# Fitting a nanobody to the loops of DNA polymerase beta subunit

This site on DNA polymerase beta subunit poses a mixed chemical problem. Exposed backbone groups need hydrogen-bond partners, proline and aromatic rings offer nonpolar surface, and an arginine lies near a glutamate, so a charge that suits one may repel the other.

Target sequence: MTKLSISNSDKKILEQILSKYPYRFYAYGSRTKGTARKYSDLDLCYQEEIPSYVLIEIKKDLEESNLPFIVELVNWKYMRPTFQKMIKKDLLPLS

Starting nanobody: QVQLQESGGGLVQAGGSLRLSCAVSGSISSLQSVGWYRQAPGKQREFVASILSSGSTNYRDSVKGRFTISRDNAKNTVYLQMNSLKPEDTAVYYCNAMLRQPGILAPGIHYWGQGTQVTVSS

Structure prediction before any mutation:
Amino acid sequence: MTKLSISNSDKKILEQILSKYPYRFYAYGSRTKGTARKYSDLDLCYQEEIPSYVLIEIKKDLEESNLPFIVELVNWKYMRPTFQKMIKKDLLPLS
Amino acid sequence: QVQLQESGGGLVQAGGSLRLSCAVSGSISSLQSVGWYRQAPGKQREFVASILSSGSTNYRDSVKGRFTISRDNAKNTVYLQMNSLKPEDTAVYYCNAMLRQPGILAPGIHYWGQGTQVTVSS
Repeated sequence: MTKLSISNSDKKILEQILSKYPYRFYAYGSRTKGTARKYSDLDLCYQEEIPSYVLIEIKKDLEESNLPFIVELVNWKYMRPTFQKMIKKDLLPLS
Repeated sequence: QVQLQESGGGLVQAGGSLRLSCAVSGSISSLQSVGWYRQAPGKQREFVASILSSGSTNYRDSVKGRFTISRDNAKNTVYLQMNSLKPEDTAVYYCNAMLRQPGILAPGIHYWGQGTQVTVSS
């Protein structure tokens, strides 16, 4: 069972921020593979079309939070297809 | 097909209260979230409040303590109780719902109401 490598308190902060918005986010990368260090970025992707002003607000909420790592947001549609196939089975929905 | 019908907007004096309703034309329990956004003239639409299927609620910081979102599953309705209203709360308020589709990376389906005007006079 894949699980997100972040503390329970950090997960709560993350979920509180993301639940403000009607968009679905998925974690991938080192924090889903057990290779993350304490301050490794958290990699998130989304497939939905998020208006640019809303994406700016989401990024601002994440940056202004007490999370101890950078959260990267990437549009799934613009990832290379080979990378998409490599990570798809490991995607963790965050809500 | 989900349809959202907002009501309860109007003109109110500063310090007053309004309750907005969003009637949902389907099972509200099938929706991942229902919430409220607002847009003032010349400004971008902004998040106000949401309630998730779990019952968890979230608010924009500037409305915390003044606004309360709630859900009545029997009536398929979400409410936004707005107290201590200020002129800066003046906007068109939109109901938004997200219907979750099964499957990893399945896009959510988003529904918007037509909006209801809230005007707060000093």

All structures and outcomes here are computational predictions that have not been tested experimentally. Numbering is sequential along each chain and follows no antibody scheme.

Initially, the nanobody's framework touches target Lys20, Pro22 and Tyr53, and its CDR2 loop meets Ser19 and Lys20. CDR3 runs past target Pro22, Arg24 and Glu48 to a hydrophobic patch around Tyr26, Trp76 and Leu91. Each variant is compared with the parent sequence, meaning the best design so far.

## CDR2 and the length of CDR3

L52K+G103H is predicted to be damaging. In the parent sequence, CDR2 Leu52 rests against target Ser19, while CDR3 Gly103 grazes target Arg24 and Tyr26. The variant cannot be placed reliably, so either the new charge or the added bulk could be responsible.

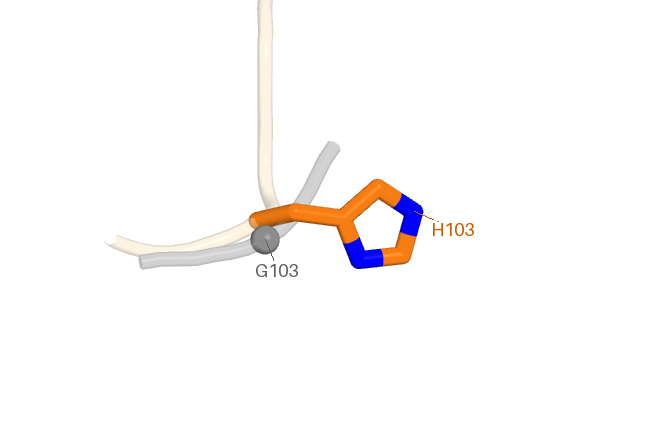
G103H, with no target residue near enough to draw; close-ups show old side chains in gray, new ones in orange and target residues in blue. The close-ups each come from a single predicted structure, whose polar contacts are dashed; only those that persist from model to model count as bonds in the text.

S50N is predicted to be tolerated, with no clear gain, and is not kept. CDR2 Ser50 hydrogen-bonds to the backbone of target Ser19. Asparagine could do likewise, but the variant's pose is too uncertain to tell.

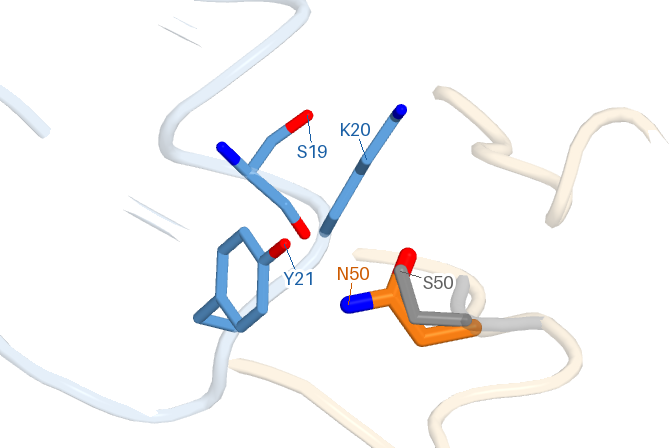
S50N laid onto the parent's pose, beside target Ser19, Lys20 and Tyr21.

G108D leaves predicted binding about level, and the parent sequence stays. CDR3 Gly108 makes a backbone hydrogen bond to target Glu48. Aspartate instead forms a salt bridge with target Arg24 but sits near the negative Glu48, so gains and costs may cancel.

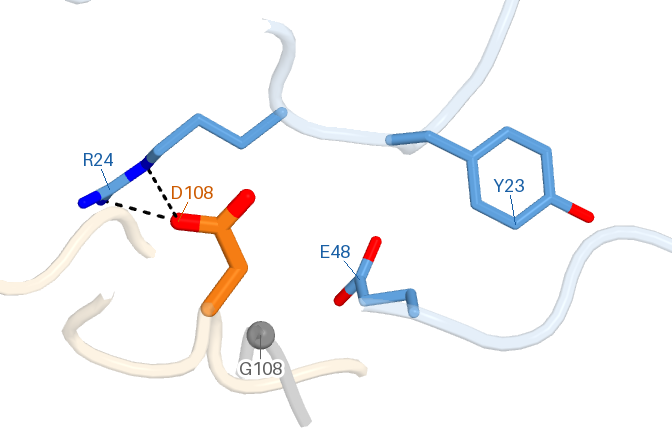
G108D with target Tyr23, Arg24 and Glu48.

With Y59H+G108K, the modelled interface deteriorates. CDR2 Tyr59 only brushes target Lys20, whereas Gly108 bonds to target Glu48. Lysine might be repelled by target Arg24, but no dependable pose emerges to show this.

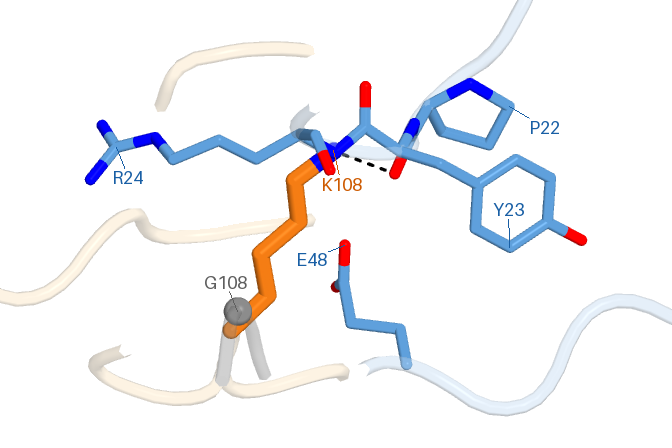
G108K near target Pro22, Tyr23, Arg24 and Glu48.

R100E+H110V, both in CDR3, is predicted to diminish binding. Arg100 lies against the like-charged target Arg24 and bonds to the backbone of Ser95; binder His110 hydrogen-bonds to target Glu48 and the Pro22 backbone. Reversing the charge looks attractive, but valine cannot make side-chain hydrogen bonds. The variant's contacts remain unresolved.

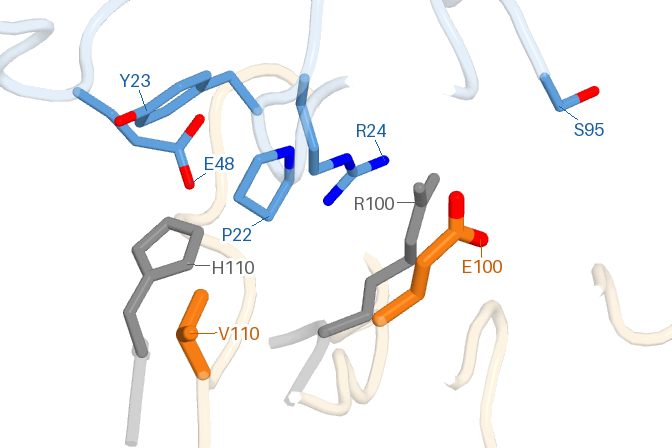
R100E+H110V with target Pro22, Arg24, Glu48 and Ser95.

G103N+I104K is predicted to be damaging. CDR3 Ile104 covers target Leu91 and Pro93, a nonpolar surface that would plausibly disfavor lysine. No reliable pose results, and replacing Gly103 may also contribute.

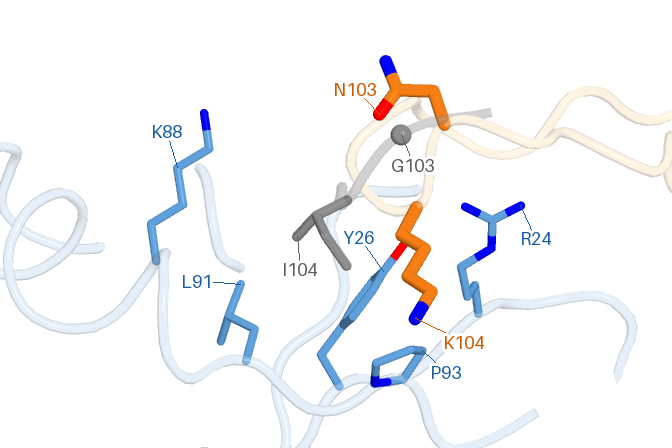
G103N+I104K laid onto the parent's pose, near target Arg24, Tyr26, Leu91 and Pro93.

G103S+P107A makes the modelled interface deteriorate. Both original CDR3 residues make only glancing contact, Pro107 with target Gln47 and Glu48, and the variant's placement is uncertain. Contacts do not explain the loss, though glycine's flexibility and proline's rigidity may help shape the loop.

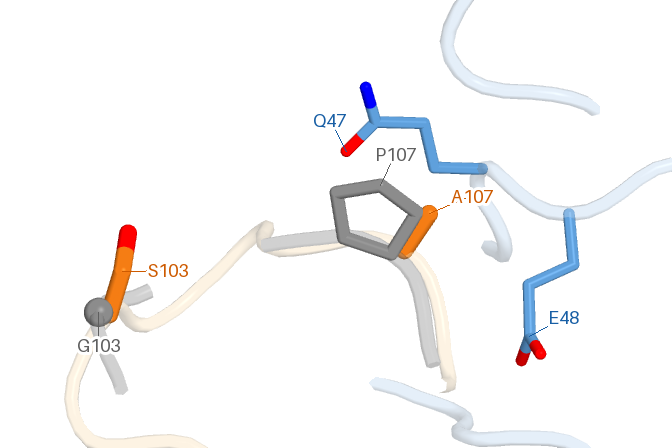
G103S+P107A with target Gln47 and Glu48.

## Around target Pro22, Arg24 and Glu48

Q32Y+M98Y is predicted to boost binding greatly and becomes the parent sequence. CDR3 Met98 touches only target Pro22. Tyr98 lies against target Pro22, Tyr23 and Glu48, and hydrogen-bonds to Glu48 and the Arg24 backbone, although binder His110 gives up its own bond to Glu48.

A ring tipped with a hydroxyl suits this partly polar surface. CDR1 Tyr32 merely skims target Ser19 and Ser95, so Tyr98 is the likelier contributor, but the two are not tested separately.

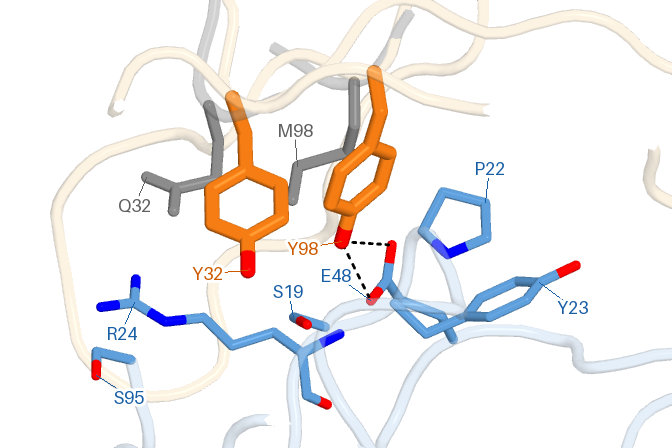
Q32Y+M98Y with target Ser19, Pro22, Tyr23, Arg24, Glu48 and Ser95.

Y98L+H110I is predicted to be severely damaging. The variant has no trustworthy pose, but neither aliphatic side chain could replace the hydrogen bonds from Tyr98 to target Arg24 and Glu48, or from His110 to target Pro22. Nonpolar contact alone seems insufficient here.

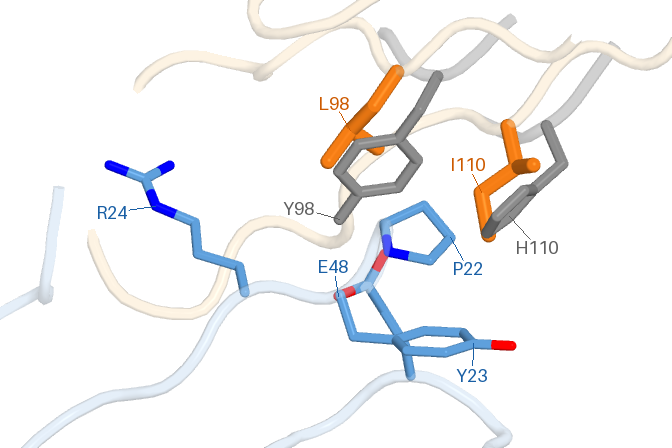
Y98L+H110I beside target Pro22, Tyr23, Arg24 and Glu48.

With S50N+R100L, the modelled interface improves, and both mutations are carried forward. Ser50 has no stable contact in this parent, and Asn50 restores the bond to the target Ser19 backbone. Leu100 loses arginine's bond to the target Tyr23 backbone but still lies against Arg24, which gains hydrogen bonds from the backbones of binder Gln101, Gly103 and Ala106.

Removing charge repulsion may let the loop settle around target Arg24. S50N alone makes little difference in the starting design, but it could contribute in this one.

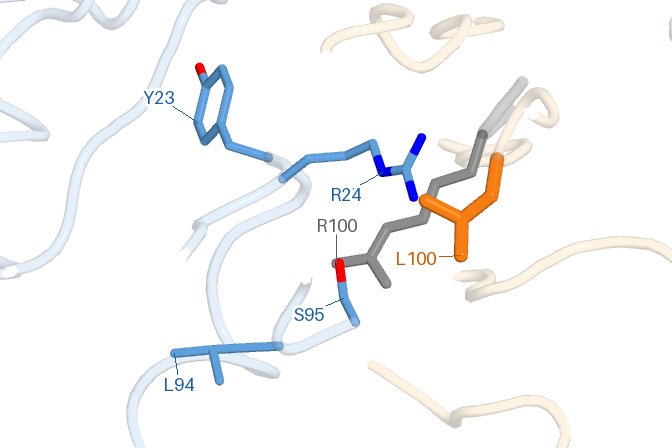
R100L with target Tyr23, Arg24, Leu94 and Ser95.

H110N is predicted to be advantageous and joins the parent sequence. Asparagine keeps histidine's contact with target Pro22 and the bond to its backbone, while dropping the contact with Tyr23. Binder Tyr98 now also lies against target Arg24, and framework Tyr37 bonds to the target Lys20 backbone. A smaller polar residue may give its neighbors room to fit.

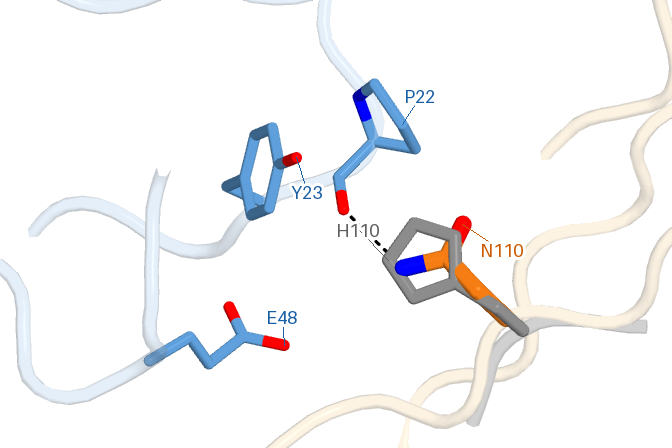
H110N beside target Pro22, Tyr23 and Glu48.

## The CDR2 edge and the CDR3 tip

N58R+G103P is predicted to diminish binding sharply. CDR2 Asn58 bonds to target Ser19 and touches Lys20, while the binder's Gly103 backbone bonds to target Arg24. Arginine could repel Lys20, and proline restricts the backbone and lacks an amide hydrogen. Without a credible pose, both explanations are tentative.

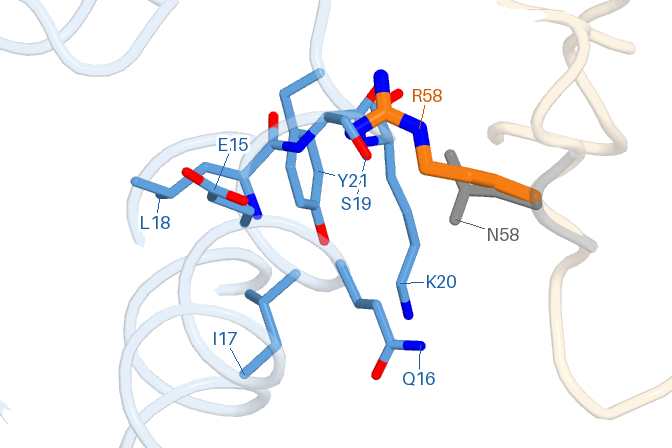
N58R laid onto the parent's pose, beside target residues Glu15 through Tyr21.

With L100D+L105F, the modelled interface deteriorates greatly. Asp100 loses leucine's contact with target Arg24 despite its complementary charge. At the CDR3 tip, Phe105 retains leucine's contacts with target Tyr26, Trp76 and Leu91 and adds Gln47. Binder Tyr98, however, loses its hydrogen bonds, which may account for much of the cost.

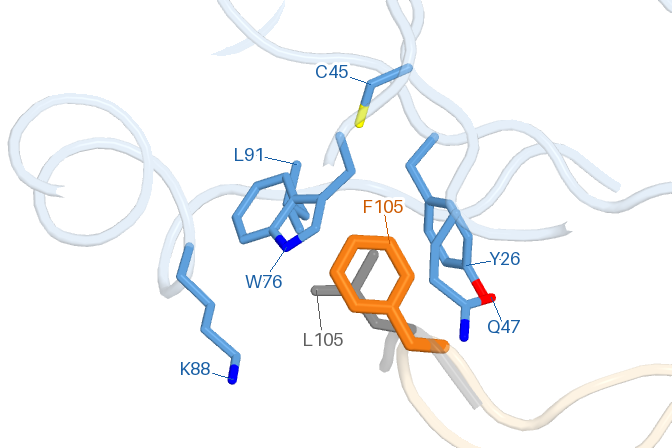
L105F among target Tyr26, Gln47, Trp76 and Leu91.

N58Y+G103M is predicted to be damaging. Tyr58 reaches target Glu15 and Gln16, trading the hydrogen bond to Ser19 for one to Glu15 and leaving Lys20. Met103 loses glycine's backbone bond to target Arg24. The new contacts apparently fail to repay those surrendered.

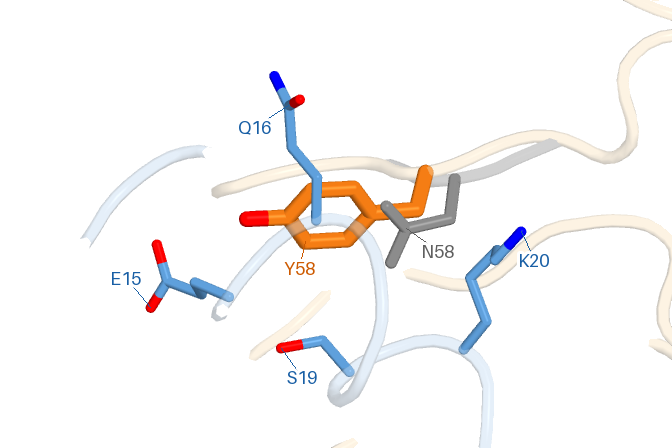
N58Y with target Glu15, Gln16, Ser19 and Lys20.

L52F+G108V is predicted to diminish binding severely. Phenylalanine adds bulk where Leu52 meets target Ser19, and branched valine may distort the backbone that bonds to target Glu48. Since position 108 tolerates aspartate, glycine itself seems dispensable. The variant cannot be positioned with confidence, leaving the cause open.

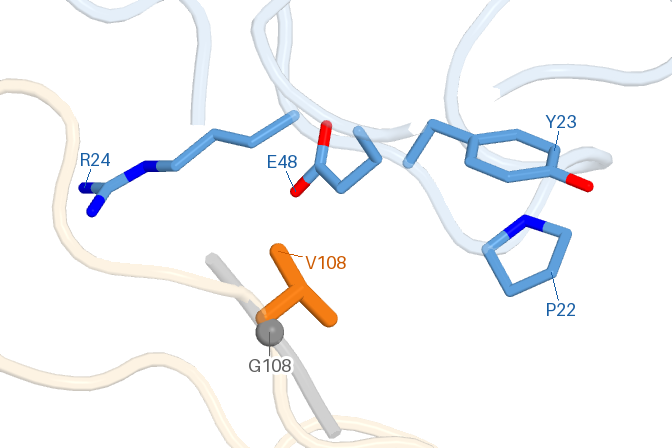
G108V near target Pro22, Tyr23, Arg24 and Glu48.

Under N96F+L105I, the modelled interface deteriorates sharply. CDR3 Phe96 presses on target Pro22, which Asn96 hardly reaches, and Ile105 keeps leucine's contacts while adding target Gln47. Yet binder Tyr37 and Asn110 lose their bonds to the target backbone, perhaps because the new ring crowds them.

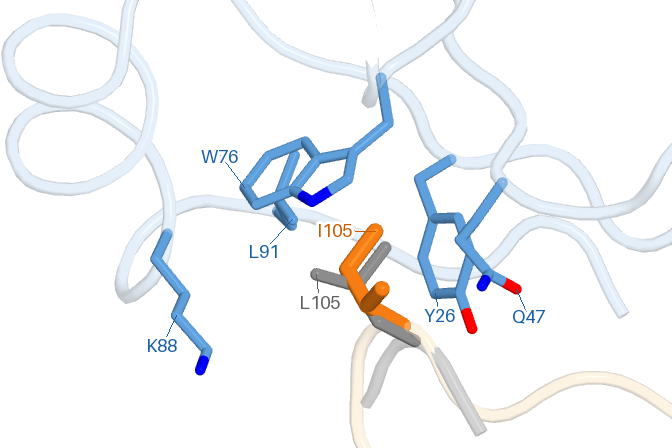
L105I among target Tyr26, Gln47, Trp76, Lys88 and Leu91.

P107H is predicted to be highly damaging. Pro107 rests on target Glu48; histidine keeps that contact and adds a hydrogen bond to target Gln47. These contacts do not explain the outcome, which may reflect proline's role in holding the loop's shape.

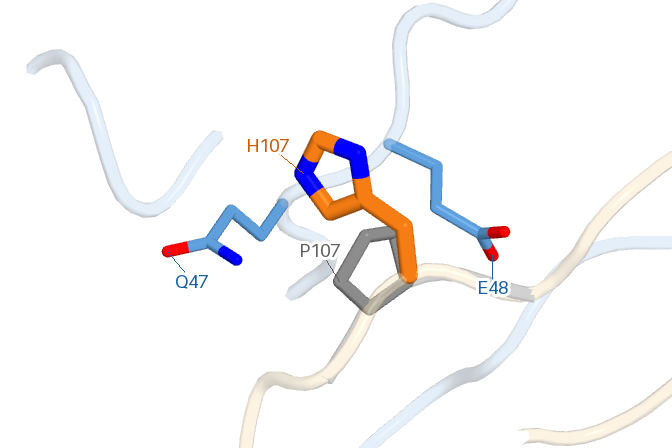
P107H beside target Gln47 and Glu48.

## The whole interface

The best design carries Q32Y+S50N+M98Y+R100L+H110N. Its interface is modelled with confidence, and it is predicted to bind far better than the starting nanobody.

Final sequence: QVQLQESGGGLVQAGGSLRLSCAVSGSISSLYSVGWYRQAPGKQREFVANILSSGSTNYRDSVKGRFTISRDNAKNTVYLQMNSLKPEDTAVYYCNAYLLQPGILAPGINYWGQGTQVTVSS

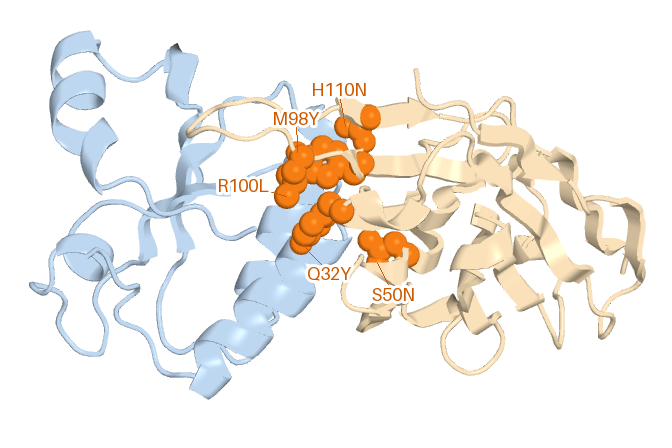
The final complex, with the target pale blue, the binder pale orange and the mutated side chains as orange spheres.

The predictions favor a binder that covers the target's Ser19 to Arg24 stretch while hydrogen-bonding to its backbone. In CDR3, that means tyrosine at 98, which also reaches target Glu48, a small polar asparagine at 110, and uncharged leucine at 100 against target Arg24. In CDR2, Asn50, Leu52 and Asn58 gather around target Ser19, supported by framework Tyr37 and Phe47 at target Lys20. CDR1 Tyr32 rests on target Ser95.

At the CDR3 tip, the predictions favor keeping Ile104 and Leu105 on the hydrophobic patch, with Gly103, Pro107 and Gly108 around them. Replacing Pro107 with histidine is the clearest change to avoid. Paired mutations also argue, less directly, against acidic residues at 100, aliphatic ones at 110, charge at 104, extra bulk at 52, 58 or 96, and replacing Gly103. Additional contacts appear to be worth little when they cost existing hydrogen bonds or the shape of the loop.